# A two-helix minibinder against a response regulator

A proline, flanked by lysine and phenylalanine in a loop, is the landmark of this site on an alphaproteobacterial response regulator. Facing it is a 66-residue minibinder.

Target sequence: MLRVICGHVQEDFRVPDDILISVIDDDESLCLAMVGLIRSFGYRASGHGSAEAFLRSGEMARARCIVTDIHMAGLNGLELKQLLDEQECHVPVIMMTARTEEALLMRARESGALCLLQKPFPADALIGWIDKALAT

Starting binder: QEREEREEFFERVEEVIEIIEELIEEVLKILIAIKRSPKKDGGKDKRKIIKLLKKILFLLALLASA

Predicted starting complex, target first:
């Protein structure tokens, strides 16, 4: 579609002035703190307590970066990444974990995630990876 | 092994705690500067303090979740 934009319009495609970062973590306090941090750097951000809540939100279609914990009830972060791939969603995914097993690190690398952050990590590490995700 | 992983974890925790201390010191320096020059458009100082406080809050929440 040559970009025929059906006549919806307008302001949405004219200025991408709201870069959305979607955050997924079932730890409510950390999720809120992460959203607040990301917003303080000038991005829009939204938090979700589960991968399913994120999927129901519709943000998969418009987020520019996804930050997700791996270990969650229901769909975990690796399963979420697989589902995004199946739907041809190429939004960069940053994964987080408190675990350090080599098998987990290998699965995260094989998943095609942009990176895996081992908790705890400095705030600037997260922001730096978000900046890298947006530069692609 | 498990011992090496535990040592690496504590090293990351120590690094984060040191960063929190530095952030707190930076906030204090800005507050002192505001006290000495209270008049003026303080929007930049306010935004800077808020950003530093959000970094601290995030790091504290991150430590609590680990």
């Amino acid at each position: 579609m040559l970009r025929v934009i059906c006549g919806h319009v307008q302001e949405d495609f004219r200025v991408p002035d709201d870069i959305l970062i979607s955050v997924i973590d079932d730890d409510e306090s950390l999720c809120l703190a992460m959203v607040g941090l990301i917003r303080s750097f000038g991005y829009r951000a939204s938090g979700h307590g589960s991968a399913e809540a994120f999927l129901r939100s519709g943000e998969m279609a418009r987020a520019r970066c996804i930050v997700t914990d791996i270990h969650m009830a229901g769909l975990n972060g690796l399963e979420l990444k697989q589902l995004l791939d199946e739907q041809e969603c190429h939004v960069p995914v940053i994964m987080m974990t408190a675990r350090t097993e080599e098998a987990l690190l290998m699965r995260a690398r094989e998943s095609g995630a942009l990176c895996l952050l081992q908790k705890p990590f400095p705030a600037d590490a997260l922001i730096g990876w978000i900046d890298k995700a947006l530069a692609t | 092994q498990e011992r090496e992983e535990r040592e690496e974890f504590f090293e990351r925790v120590e690094e984060v705690i040191e960063i929190i201390e530095e952030l707190i010191e930076e906030v204090l320096k800005i507050l002192i500067a505001i006290k000495r020059s209270p008049k003026k458009d303080g929007g930049k100082d306010k935004r800077k303090i808020i950003k530093l406080l959000k970094k601290i809050l995030f790091l504290l929440a991150l430590l609590a979740s680990a």

All structures here are computed, and every binding outcome is judged from them, not measured. Each mutation is made in the binder and compared with the working design, the best so far.

## 1. Ser65Leu

Ser65, in the binder's second helix, grazes the target's Asp27, Leu30 and Lys119. The predicted binding verdict for Ser65Leu: much worse. No reliable complex emerges, perhaps because leucine needs more room than this spot offers.

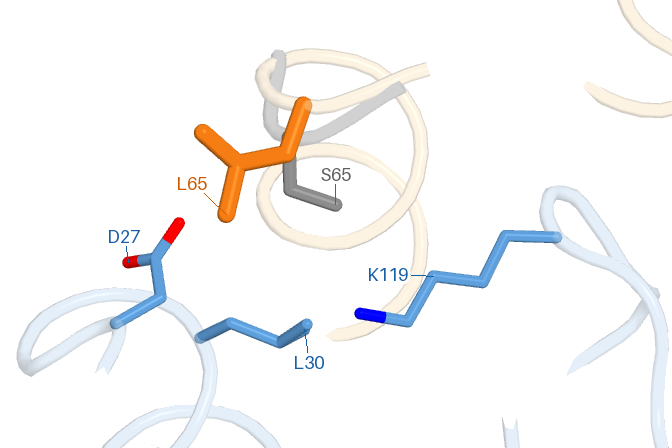
Ser65Leu overlaid on the earlier pose, with the old side chain gray, the new one orange, and target Asp27, Leu30 and Lys119 blue. Dashes in these pictures mark polar contacts in a single prediction; the text goes by what most predictions agree on, which may be fewer bonds.

## 2. Arg12His

Arg12, in the first helix, lies against the target's Pro120. Modeling suggests that Arg12His greatly loosens binding. The mutant's placement is uncertain; histidine may lack the reach of arginine's long, flexible chain.

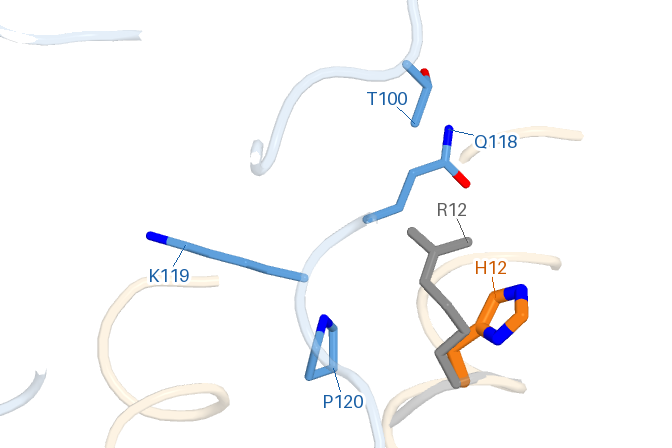
Arg12His overlaid on the earlier pose, near target Thr100, Gln118, Lys119 and Pro120.

## 3. Lys54Asn

Lys54, in the second helix, meets the target's Gly36 and Ser40. This mutation raises predicted affinity sharply, and the mutant becomes the working design. Asn54 keeps the same neighbors, while binder Arg12 gains a hydrogen bond to the backbone of target Lys119. The local contacts do not explain so large a gain.

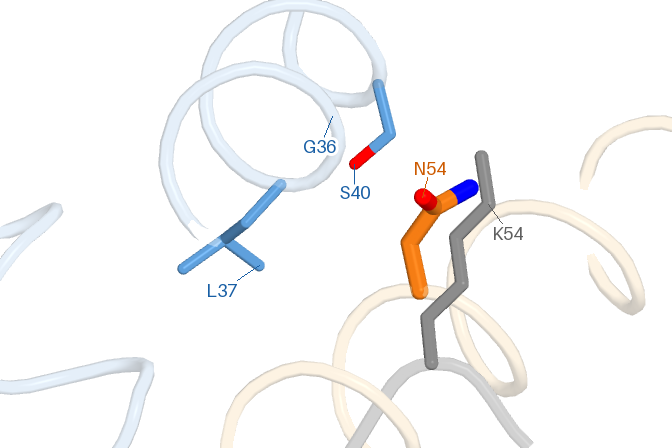
Lys54Asn beside target Gly36, Leu37 and Ser40.

## 4. Lys51Arg

Lys51, in the second helix, rests on the target's Ser40 and Phe41. The takeaway for Lys51Arg is that computed binding holds steady. Arginine retains both contacts and hydrogen-bonds to the Ser40 backbone, yet either long, basic side chain seems to serve. Lysine stays.

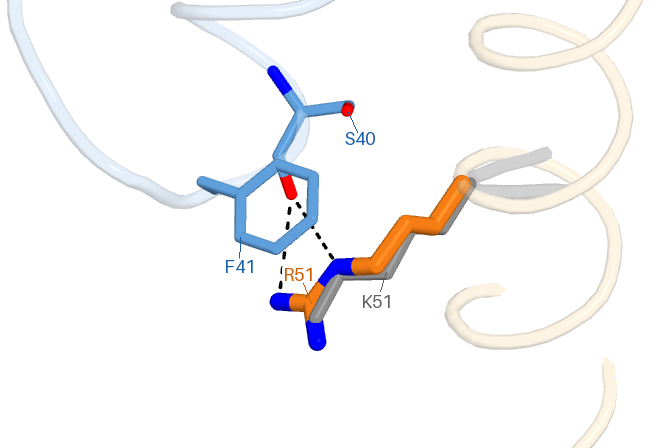
Lys51Arg beside target Ser40 and Phe41.

## 5. Glu21Ile

Glu21, in the first helix, has no consistent contact with the target. Compared with the working design, the mutant shows essentially no change in predicted affinity. Isoleucine finds no partner either, which probably explains the indifference. Glutamate stays.

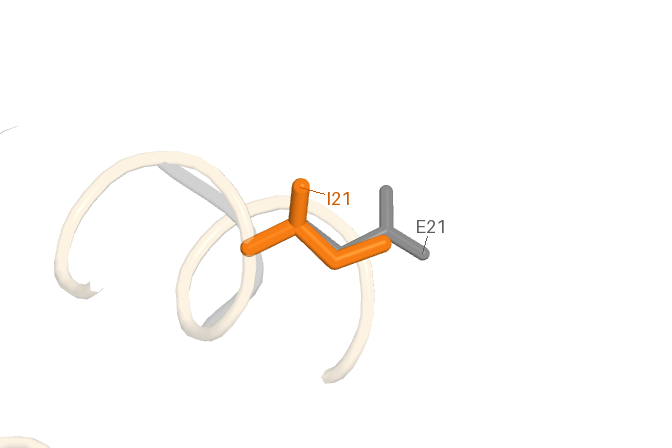
Glu21Ile, with no target residue near enough to draw.

## 6. Ala61Leu

Ala61, in the second helix, sits against the target's Leu30. With leucine here, modeled binding drops. The new side chain contacts target Ser29 instead, suggesting that it is too large to nestle against Leu30.

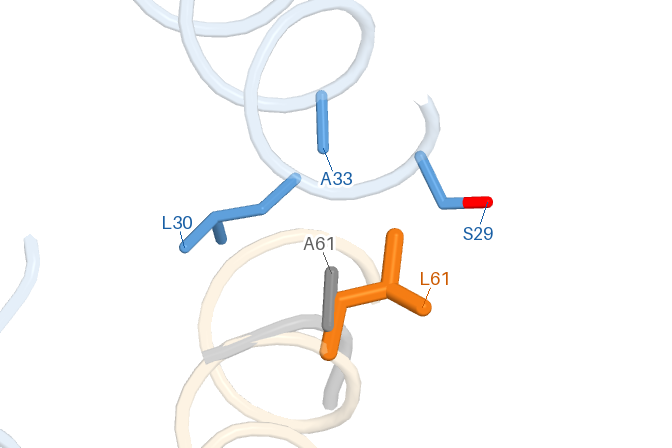
Ala61Leu near target Ser29, Leu30 and Ala33.

## 7. Arg47Leu

Arg47, in the second helix, makes no lasting contact with the target. The predicted verdict for Arg47Leu: steady. Leucine also stays unengaged, and a contact gained between binder Glu5 and target Thr100 brings no evident benefit. The mutation is not kept.

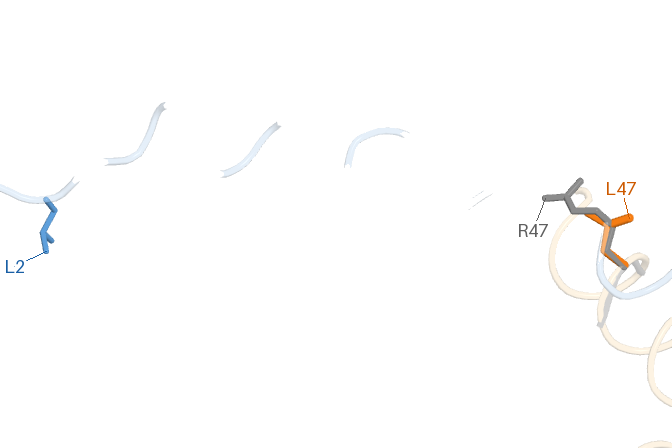
Arg47Leu with target Leu2.

## 8. Phe9Glu

Phe9, in the first helix, leans on the target's Pro120. The modeled complex suggests that Phe9Glu loosens binding severely. Glutamate loses that contact; binder Arg12 also loses its bond to target Lys119, and binder Leu59 leaves target Ala123. Aromatic rings pair well with proline, and a carboxylate is probably a poor substitute.

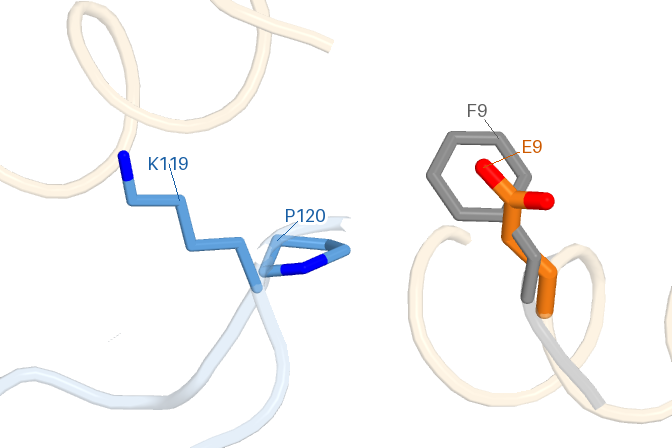
Phe9Glu near target Lys119 and Pro120.

## 9. Ala66Arg

Ala66, the binder's last residue, lies just past the second helix and brushes the target's Pro120. Arginine leaves predicted affinity about where it was. It only skims target Ala98, apparently trading one marginal contact for another, and is not adopted.

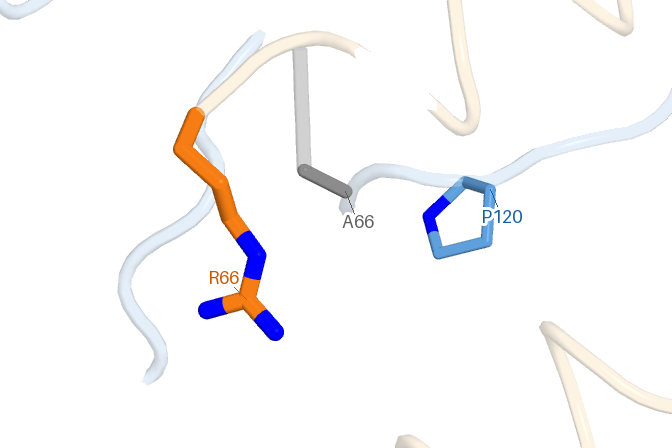
Ala66Arg near target Pro120.

## 10. Val13Trp

Val13, in the first helix, also touches the target's Pro120. The takeaway here is that computed binding deteriorates badly. Tryptophan still meets the proline, but the binder's Lys51, Lys55 and Phe58 lose contact with the target's Ser40, Leu37 and Ala33, respectively. The bulky ring may lever the second helix away.

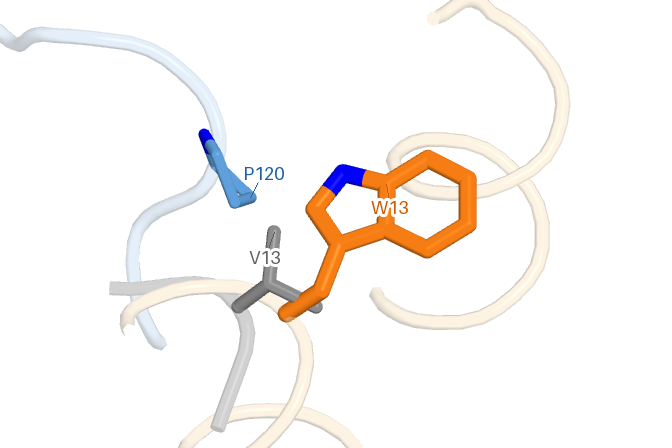
Val13Trp against target Pro120.

## 11. Arg12Ile

Arg12 now lies along the target's Gln118 and Pro120 and hydrogen-bonds to the Lys119 backbone. Against the working design, Arg12Ile shows a large loss of predicted affinity. As with histidine, no dependable pose results. Both replacements are shorter and lack the guanidinium group, so reach and hydrogen bonding may both matter.

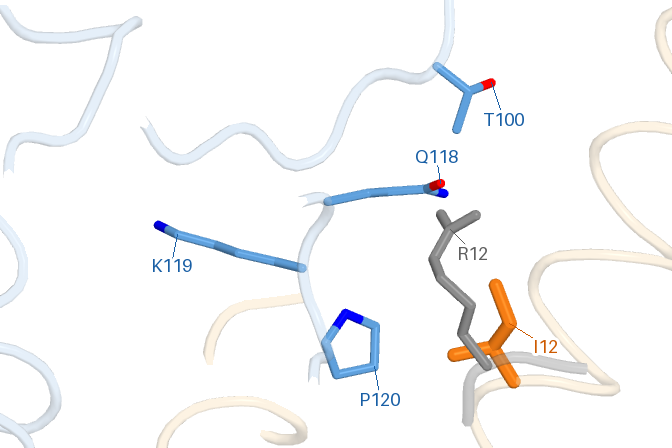
Arg12Ile overlaid on the earlier pose, near target Thr100, Gln118, Lys119 and Pro120.

## 12. Lys55Ser

Lys55, in the second helix, contacts the target's Leu37, Phe41 and Ala123 and forms a salt bridge with Asp124. With serine, modeled binding falls. The salt bridge disappears, and Leu37 and Phe41 are only grazed. Lysine likely contributes both its charge and its hydrocarbon stem, which this mutant cannot tell apart.

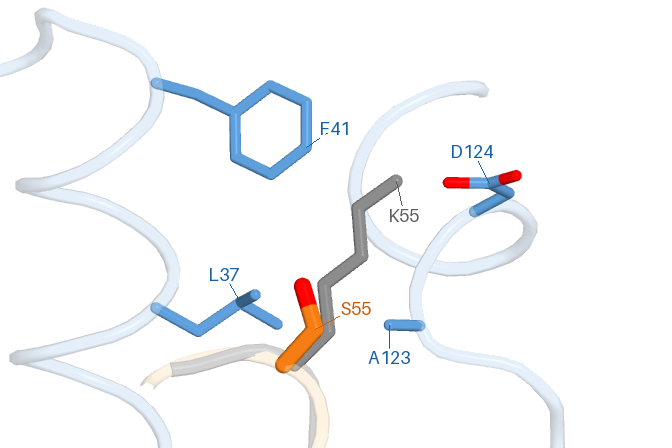
Lys55Ser near target Leu37, Phe41, Ala123 and Asp124.

## 13. Val16Glu

Val16, in the first helix, sits on the target's Pro120 and Phe121. The predicted verdict for Val16Glu: far worse. Glutamate touches Pro120 and Pro122, while the binder loses Arg12's backbone bond, Val13's contact with Pro120 and Ile19's with Pro122. A charge on this nonpolar patch plausibly unsettles the first helix.

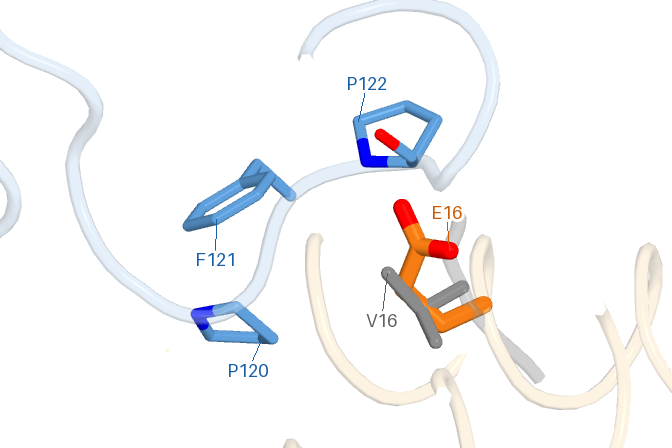
Val16Glu beside target Pro120, Phe121 and Pro122.

## 14. Ala66Leu

Terminal Ala66 makes only glancing contact with the target's Pro120. The modeled complex suggests that Ala66Leu tightens binding, so it joins Asn54 in the working design. Leucine settles against target Lys119 and Pro120. Since arginine brought no gain, nonpolar shape probably counts for more than size alone.

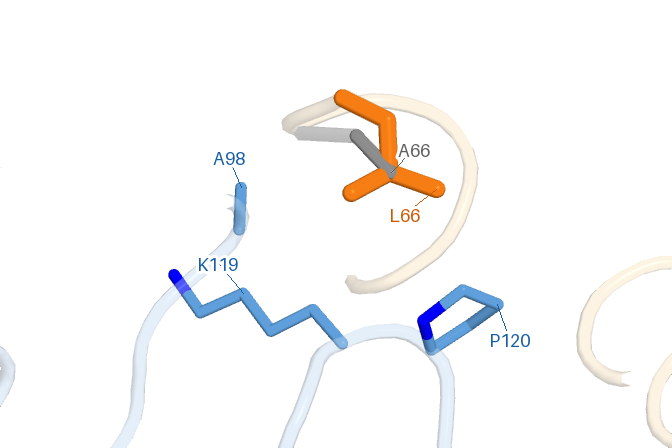
Ala66Leu near target Ala98, Lys119 and Pro120.

## 15. Leu62Lys

Leu62, in the second helix, fits among the target's Leu30, Lys119, Pro120 and Phe121. Lysine lowers predicted affinity steeply. The complex cannot be modeled with confidence, probably because a positive charge is costly in a largely nonpolar site beside the target's own lysine.

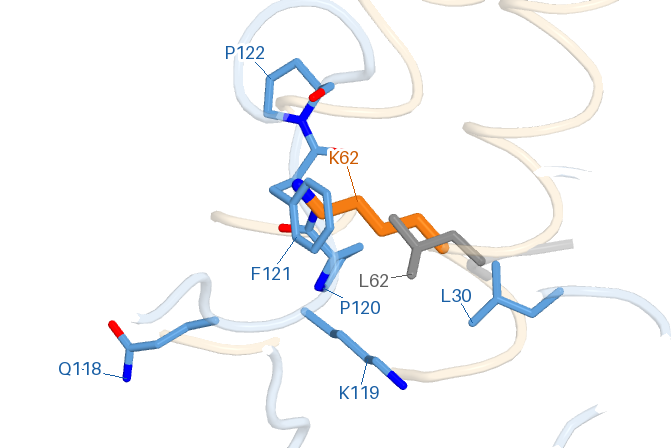
Leu62Lys overlaid on the earlier pose, near target Leu30 and the stretch from Gln118 to Pro122.

## 16. Ser65Leu

Ser65 still lightly touches the target's Asp27, Leu30 and Lys119, now with binder Asn54 and Leu66 in place. The takeaway is that computed binding again deteriorates sharply. No trustworthy pose appears, so the suspected crowding seems to persist in this background.

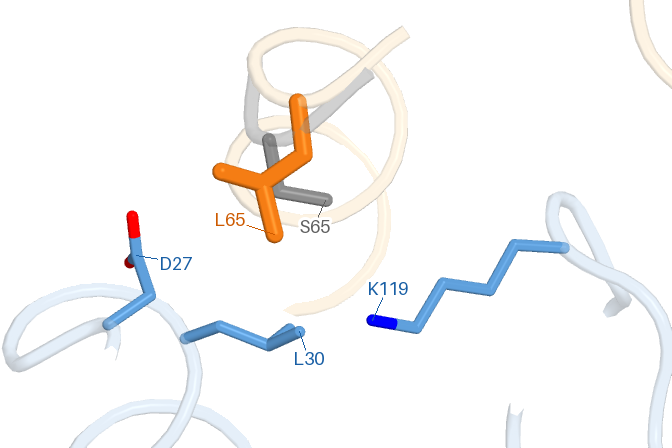
Ser65Leu near target Asp27, Leu30 and Lys119.

## 17. Ser65His

The same serine, at the fringe of target Asp27, Leu30 and Lys119, becomes histidine. Relative to the working design, this mutant shows a large loss of predicted affinity. Yet histidine presses against those residues and hydrogen-bonds to Asp27 and Lys119. These contacts do not explain the loss, though the leucine and histidine results together suggest a size limit.

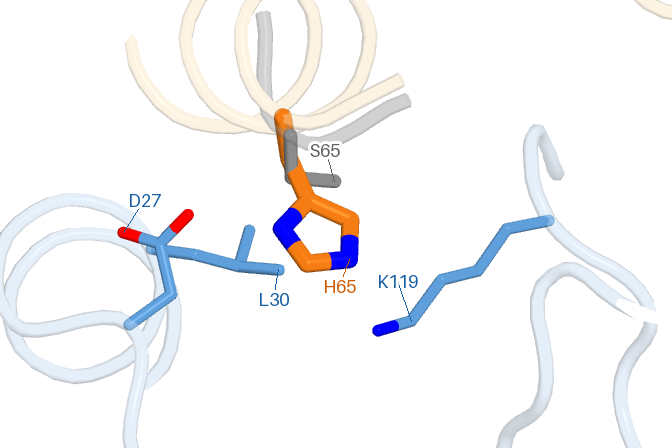
Ser65His beside target Asp27, Leu30 and Lys119.

## 18. Asn54Lys

Asn54 rests on the target's Gly36 and Ser40, and this mutation restores the original lysine. Modeled binding stays about level, with the same local contacts, and asparagine is retained. The large gain in mutant 3 is therefore not mirrored on reversal. Binder Leu66 may mask the difference, or the earlier prediction may have overstated it.

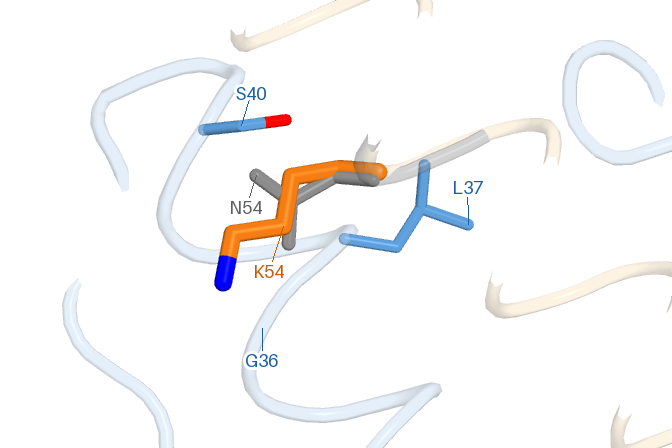
Asn54Lys beside target Gly36, Leu37 and Ser40.

## What this target wants from a binder

The best design overall is mutant 14, carrying Lys54Asn and Ala66Leu. Its interface is modeled with confidence, and it is predicted to bind far better than the starting design.

Final binder: QEREEREEFFERVEEVIEIIEELIEEVLKILIAIKRSPKKDGGKDKRKIIKLLNKILFLLALLASL

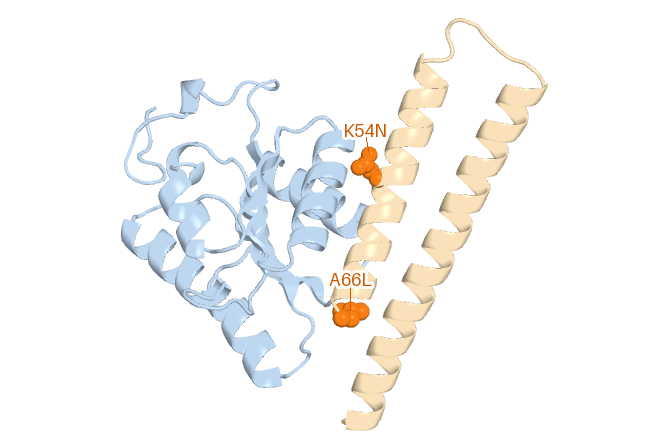
The final complex, with the target pale blue, the binder pale orange and the side chains changed from the start as orange spheres.

The predictions favor a nonpolar cradle around the target's Pro120: an aromatic ring at binder position 9, compact hydrophobic side chains at 13 and 16, and leucine at 62 and 66. Binder Arg12 completes it by reaching the backbone of target Gln118 and Lys119.

Beside that loop, binder Phe58 lies among the target's Leu30, Ala33, Met34, Leu37, Phe121 and Ala123. It looks central, although no mutant tests it. The models prefer lysine to serine at binder position 55, opposite target Asp124, and small residues at 61 and 65. Position 51 accepts lysine or arginine, the advantage of asparagine at 54 is uncertain, and the changes tried at 21 and 47 matter little.

The computed results argue against charges at binder positions 9, 16 and 62, added bulk at 13, 61 and 65, and shortening Arg12 or Lys55. A new hydrogen bond is not, by itself, a sign of better predicted binding.